Designing a minibinder against a FAS1-like dehydratase domain-containing protein

The target is a FAS1-like dehydratase domain-containing protein from Bacilli.

Target sequence: MLDWKKAWKPMVEAIGVDFSEGQYQWGADAVELSTVRRFLEPLEFDCALHYDQSVAMEFGYTDVIAPYSSLLTWLIPPYWKPGMHVFNTADRNAPAAESPLLQIETDLAPKTPCYFATDIEVDYIKPILVGERLCRVGDVLLSCIPKETKVGRGAFMVWETKVQNEKEELVAIVRIGTYHYFPLD

Starting binder: GLKLPVRYRVWFDDDGRVMVKVTLDDGSSVEAPVADDLPDFDPDDDDKTRLIFEAILAVDKLWEAAQ

This is the structural model for those sequences.
């Protein structure tokens, strides 16, 4: 067995484990119309279901719906509070210190400096209604495959989380594939 | 309108193109590359995550417009 792959063995053995700490991970804010408009208007997305309550009600929804592509926006937890810094530097062009949606802290895997998303799969089960709060339930590791690629040595991982509303109804199931790696020298 | 459940899958093919597959509740599916006005992925680009979500929006826009 290659030495570097041995370091991933504890993570491979954790396939099927739910890495949530038994917590529902609520988004910071309810789905809100002004945010939907900011998301869609620059894209000239002209579906009235996302703008007009009376049209949405004619189609059988109880309120305006958000577009499916906005799903992850509503799952962002409170990221900042007074006294915290989002950026590690004063450079306004620097990225935020970390993404709250792509980071799972664990000692089971090597601490890789680099990663990117490889794929996403979403089952949309129920519409996303303006006014509701959404949460993530579960952070289940579905797969972990250590592999060298042209960019480095790391592992492909797939994570699953379920999205529920305040009534505990399933809204969506999200699976995100990533590659976390050490770059080649 | 769009009939739920619907599954969207977005990924990179062997040529680095962003692909999308939409699967309807009856199991039928359509698979296509994302529209030409999105940039090709560079495998060394740290913006891959953003480009995946932009591809989902483009597909979502087409589906909502067709309903």
């Amino acid at each position: 067995m290659l030495d570097w792959k041995k370091a991933w063995k504890p993570m491979v053995e954790a396939i099927g484990v739910d890495f949530s700490e038994g917590q529902y991970q609520w988004g910071a804010d309810a789905v809100e119309l002004s945010t939907v408009r900011r998301f869609l208007e620059p894209l000239e997305f002209d579906c009235a279901l996302h703008y007009d309550q009376s049209v949405a009600m004619e189609f059988g929804y109880t309120d305006v719906i958000a577009p499916y592509s906005s799903l992850l926006t509503w799952l962002i937890p409170p990221y900042w509070k007074p006294g915290m810094h989002v950026f590690n530097t004063a450079d306004r062009n620097a990225p935020a210190a970390e993404s709250p949606l792509l980071q799972i802290e664990t000692d089971l895997a090597p601490k890789t400096p680099c990663y990117f998303a490889t794929d996403i799969e979403v089952d949309y089960i129920k519409p996303i209604l303006v006014g509701e709060r959404l949460c993530r339930v579960g952070d289940v590791l579905l797969s972990c495959i250590p592999k060298e690629t042209k960019v480095g040595r790391g592992a492909f991982m797939v994570w699953e989380t379920k999205v529920q509303n305040e009534k505990e109804e399933l809204v969506a199931i999200v699976r995100i594939g990533t590659y976390h790696y050490f770059p080649l020298d | 309108g769009l009939k739920l459940p619907v599954r969207y899958r977005v990924w990179f093919d062997d040529d680095g193109r962003v692909m999308v597959k939409v699967t309807l509740d009856d199991g039928s599916s359509v698979e296509a590359p994302v529209a030409d006005d999105l940039p090709d992925f560079d495998p060394d680009d740290d913006d891959k995550t953003r480009l995946i979500f932009e591809a989902i929006l483009a597909v979502d826009k087409l589906w909502e417009a067709a309903q």

All structures and binding outcomes here come from computation, and none has been measured.

1. What does Asp60→Tyr do in the binder's helix? Result: It comes out behind the starting design in the prediction and is dropped. Aspartate hydrogen-bonds to the backbone of target Tyr68 and Ser69, and to the Ser69 side chain. Tyrosine only rests against Tyr68, and the binder moves, probably because a bulky ring cannot replace a small hydrogen-bond acceptor.

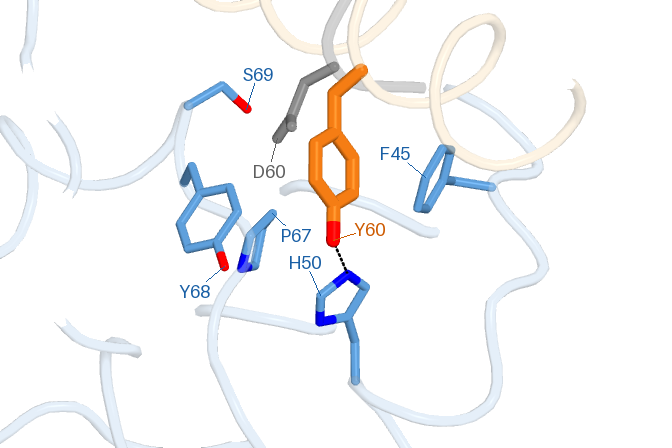
Asp60→Tyr, with the old side chain gray, the new one orange, and target residues, including Phe45, Tyr68 and Ser69, blue. Dashes in these pictures mark polar contacts in a single prediction; the discussion ignores those that don't recur across predictions.

2. How does Leu2→Ile fare in the binder's opening loop? Result: The prediction is about level, so leucine stays. Leucine touches target Tyr68, while isoleucine finds no lasting partner, suggesting that this contact contributes little.

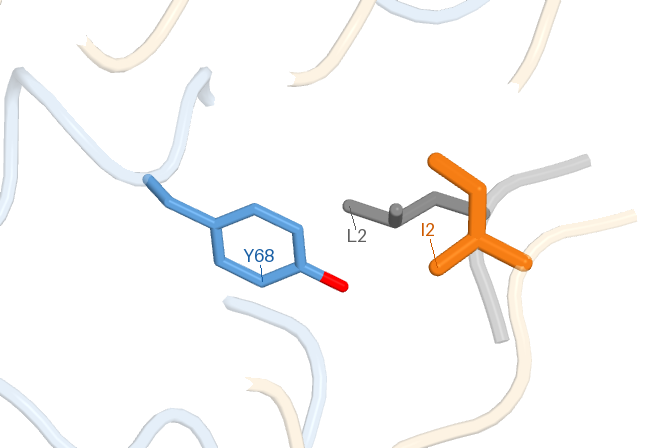
Leu2→Ile beside target Tyr68.

3. What follows from Ile56→Gln in the helix? Result: The designs roughly tie, and isoleucine remains. Isoleucine lies against target Ser69 and Ile120, whereas glutamine keeps only Ser69. Binder Thr49 loses target Ala117 as binder Phe53 gains target Phe39, changes that may offset each other.

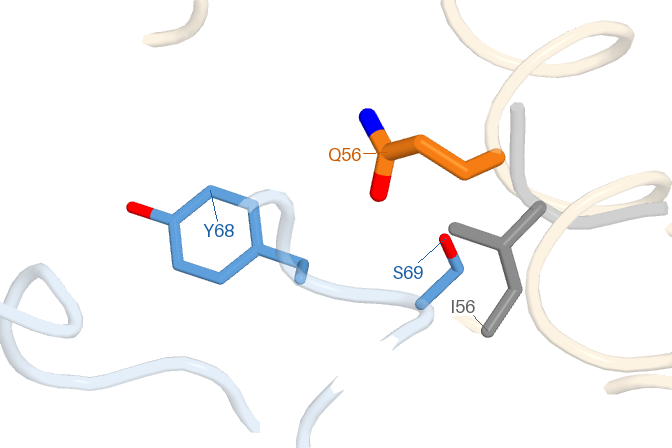
Ile56→Gln near target Tyr68 and Ser69, with the old binder laid onto the new pose.

4. What happens with Glu64→Gln, late in the helix? Result: The prediction hardly changes, and the mutation is left out. Glutamate touches target Phe45 and Cys47. Glutamine keeps Cys47 and trades Phe45 for a hydrogen bond to the backbone of target Asp46, apparently an even exchange.

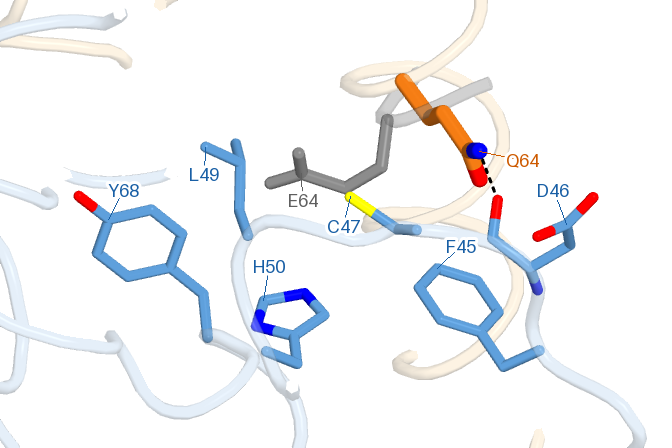
Glu64→Gln with target residues including Phe45, Asp46 and Cys47.

5. How does the helix take Lys61→Thr? Result: It comes out about even, so lysine is retained. The long lysine leans on target Phe45, which threonine only grazes. That contact seems dispensable here.

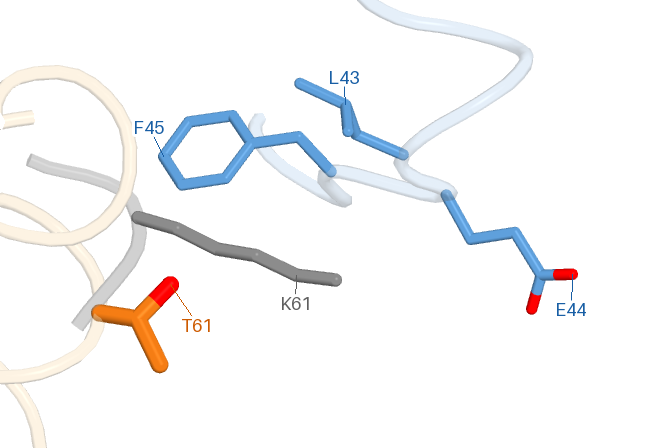
Lys61→Thr beside target Leu43, Glu44 and Phe45.

6. What does Ile52→Leu do in the helix? Result: It comes out ahead in the prediction and becomes the best design so far. Both side chains lie along the target strand from Ala117 to Ile120, so the contacts do not explain the gain. Leucine generally suits helices better, which might contribute.

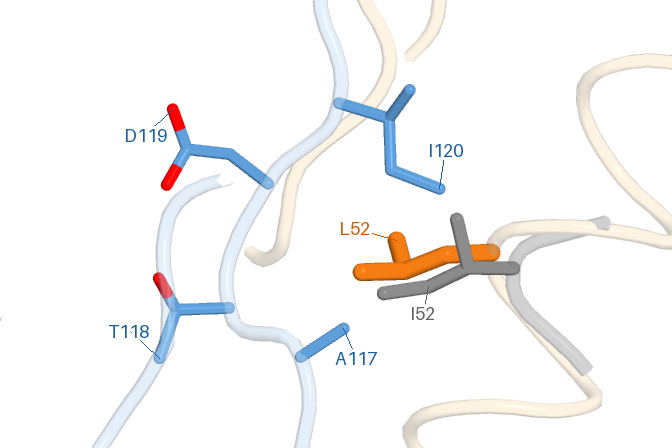
Ile52→Leu against target Ala117, Thr118, Asp119 and Ile120.

7. How does Phe53→Tyr fare at the next helix position? Result: The prediction puts it behind the best design so far, and phenylalanine stays. Phenylalanine nestles against target Leu72 and Ile120. Tyrosine holds no consistent contact, the binder shifts, and its Lys48 leaves target Phe116. The added hydroxyl is probably poorly suited to this nonpolar patch.

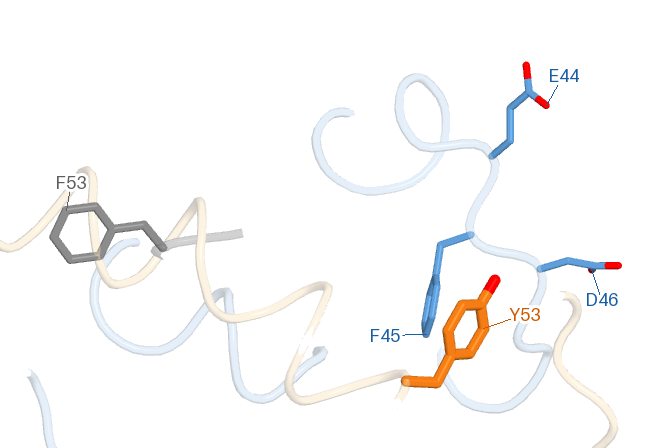
Phe53→Tyr with target Glu44, Phe45 and Asp46, the old binder superimposed on the new pose.

8. What comes of Lys3→Tyr in the opening loop? Result: It comes out far ahead in the prediction and is carried forward with Leu52. Lysine has no regular partner, while tyrosine meets target Tyr61 and Pro127. Binder Leu2 reaches target Phe59, and binder Leu4 and Tyr8 gain hydrogen bonds to target Tyr68, although Leu4 gives up several nonpolar contacts. The gain could reflect adding the ring, removing the lysine, or both.

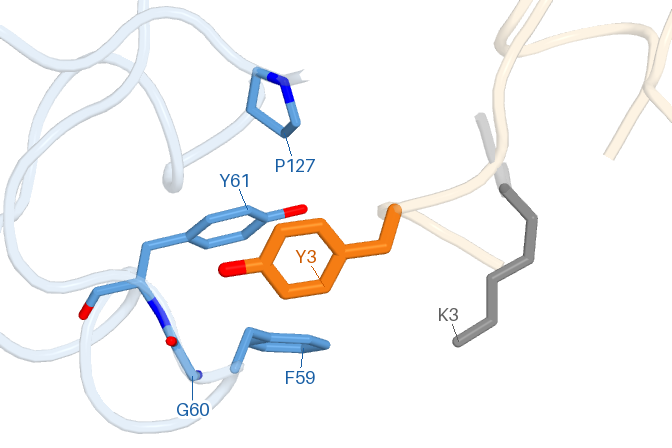
Lys3→Tyr near target Phe59, Tyr61 and Pro127, with the old binder laid onto the new pose.

9. What happens with Phe53→Gln in the helix? Result: This design falls far behind in the prediction and is set aside. Glutamine loses the ring's contacts with target Leu72 and Ile120, the binder repositions, and hydrogen bonds to target Tyr68 and Ala117 disappear. Together with round 7, this suggests that the site needs a fully nonpolar side chain.

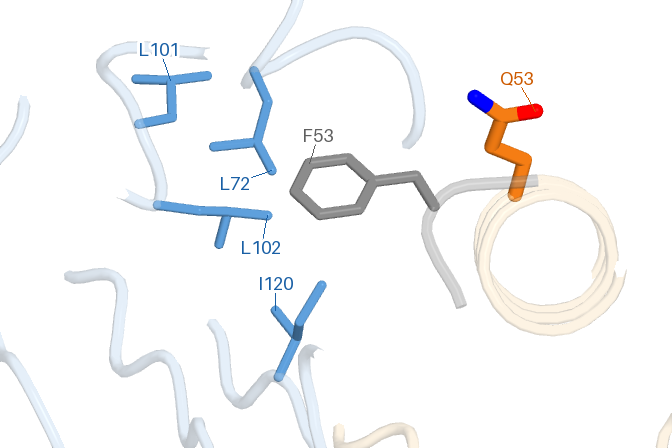
Phe53→Gln among target Leu72, Leu101, Leu102 and Ile120.

10. How does Trp63→Phe fare near the helix's end? Result: It runs about level with the best design so far, which keeps tryptophan. Either ring sits against target Tyr68, so the smaller aromatic appears sufficient.

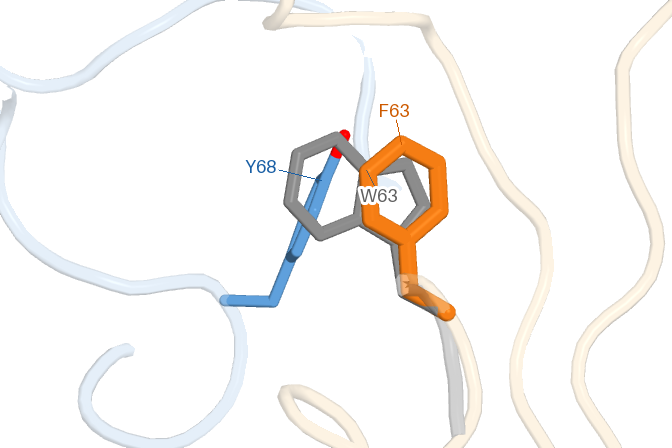
Trp63→Phe beside target Tyr68.

11. What does Glu64→Gln do now that the binder carries Tyr3 and Leu52? Result: Again the prediction is nearly unchanged, and glutamate stays. Both side chains touch target Phe45, and binder Pro39 picks up target Leu43. As in round 4, the charge at this helix position seems unimportant.

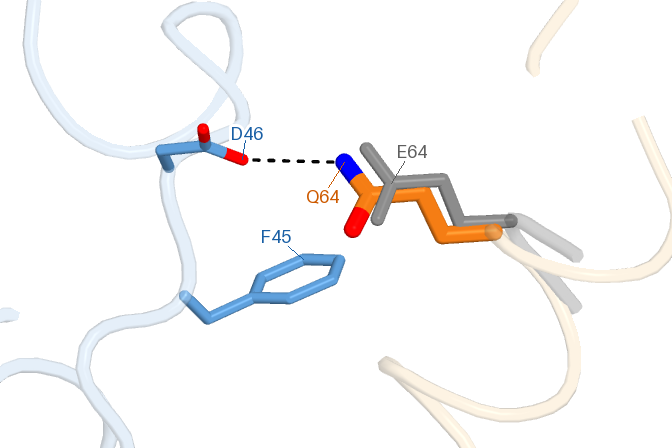
Glu64→Gln near target Phe45 and Asp46.

12. What follows from Leu52→Ile, which restores the original helix residue? Result: The two come out roughly even, and leucine is kept. Both contact target Ala117, Thr118 and Asp119. Isoleucine adds target Ile120, while binder Tyr3 loses target Pro127 and binder Leu4 and Val6 lose contacts with target Tyr68. Leucine's advantage in round 6 may therefore depend on the rest of the binder.

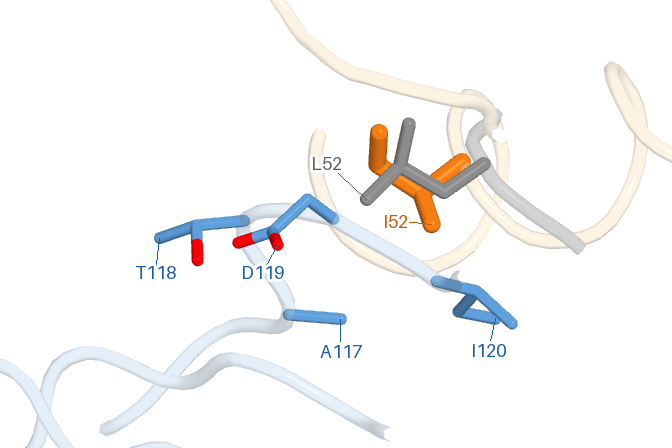
Leu52→Ile along target Ala117 to Ile120.

13. How does Lys48→Trp fare early in the helix? Result: It comes out far behind in the prediction and is discarded. Lysine lies against target Phe116, whereas tryptophan settles on no target residue. The other contact losses match those tolerated in round 12, which points to position 48 itself. A slim, flexible chain may fit where a broad, rigid ring cannot.

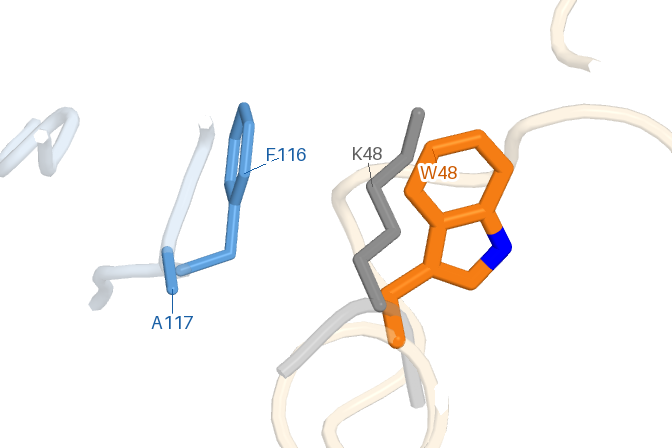
Lys48→Trp beside target Phe116 and Ala117.

14. What does Tyr3→Asn do in the opening loop? Result: The prediction shows a near tie, so tyrosine remains. Asparagine gives up target Tyr61 and Pro127, and the hydrogen bonds gained in round 8 go too. New contacts, including a hydrogen bond from binder Lys61 to the backbone of target Glu44, may compensate. Alternatively, round 8 may owe more to removing lysine than to adding a ring.

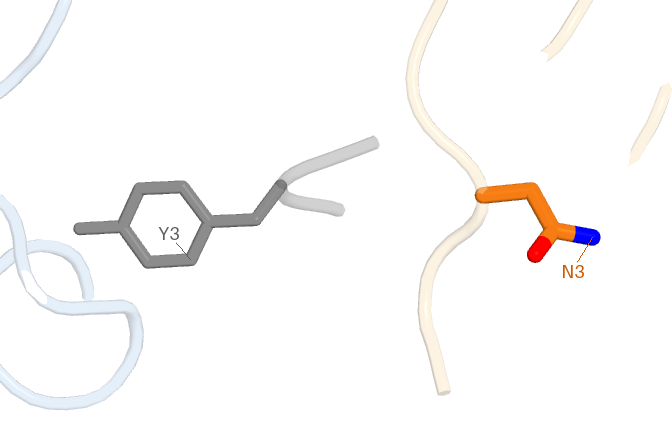
Tyr3→Asn, with the old binder laid onto the new pose and no target residue near enough to draw.

15. What does Asp60→Tyr do in the helix with binder Tyr3 and Leu52 in place? Result: It lands far behind in the prediction, and aspartate stays. The hydrogen bonds to target Tyr68 and Ser69 and the contact with target Phe45 vanish. Tyrosine finds no lasting replacement, and the binder moves. As in round 1, aspartate appears to anchor the helix.

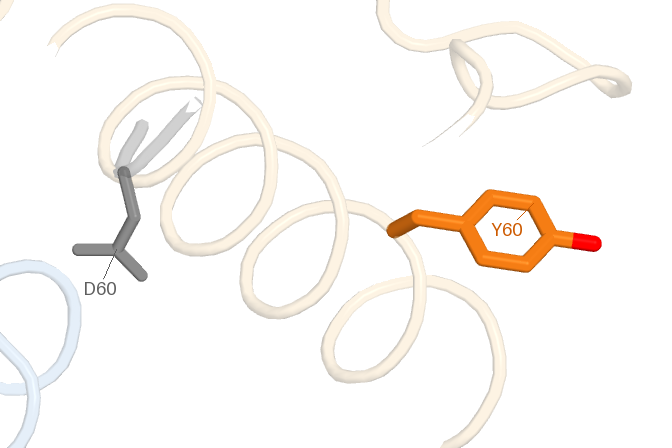
Asp60→Tyr, with the old binder superimposed on the new pose and no target residue within drawing range.

The best design overall carries Lys3→Tyr/Ile52→Leu. It comes out far ahead of the start in the prediction, and its interface is modelled with confidence.

Final binder: GLYLPVRYRVWFDDDGRVMVKVTLDDGSSVEAPVADDLPDFDPDDDDKTRLLFEAILAVDKLWEAAQ

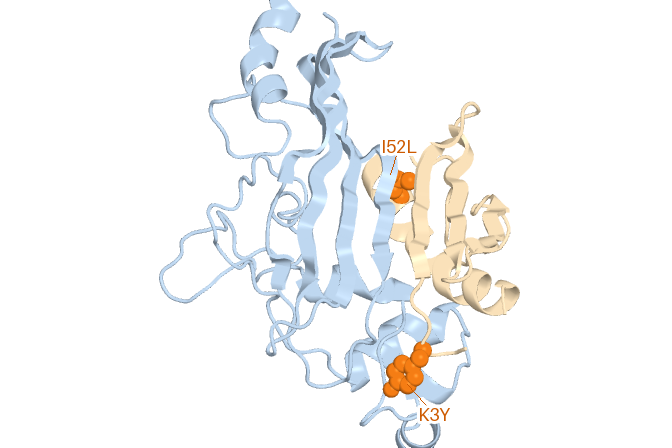
The whole final complex, with the target pale blue, the binder pale orange, and the side chains from Lys3→Tyr/Ile52→Leu as orange spheres.

For this target, the predictions favor a binder that pairs a strand with the target's strand and lays a helix alongside. Binder Val6, Tyr8 and Val10 make backbone hydrogen bonds with target Tyr124, Val122 and Ile120, while binder Arg7 and Arg9 form salt bridges with target Asp123 and Asp119. No round mutates these residues, so their importance is inferred from the structure alone.

In the binder's helix, the predictions favor a small hydrogen-bond acceptor, Asp60, facing target Tyr68 and Ser69; a nonpolar ring, Phe53, against target Leu72 and Ile120; and a slender Lys48 beside target Phe116. At binder position 52, leucine matches or beats isoleucine. At loop position 3, tyrosine does far better than lysine, and asparagine does about as well as tyrosine. Binder positions 2, 56, 61, 63 and 64 tolerate the one substitute tried at each. The choices predicted to weaken binding, and so to avoid, are tyrosine at 60, tyrosine or glutamine at 53, tryptophan at 48 and lysine at 3.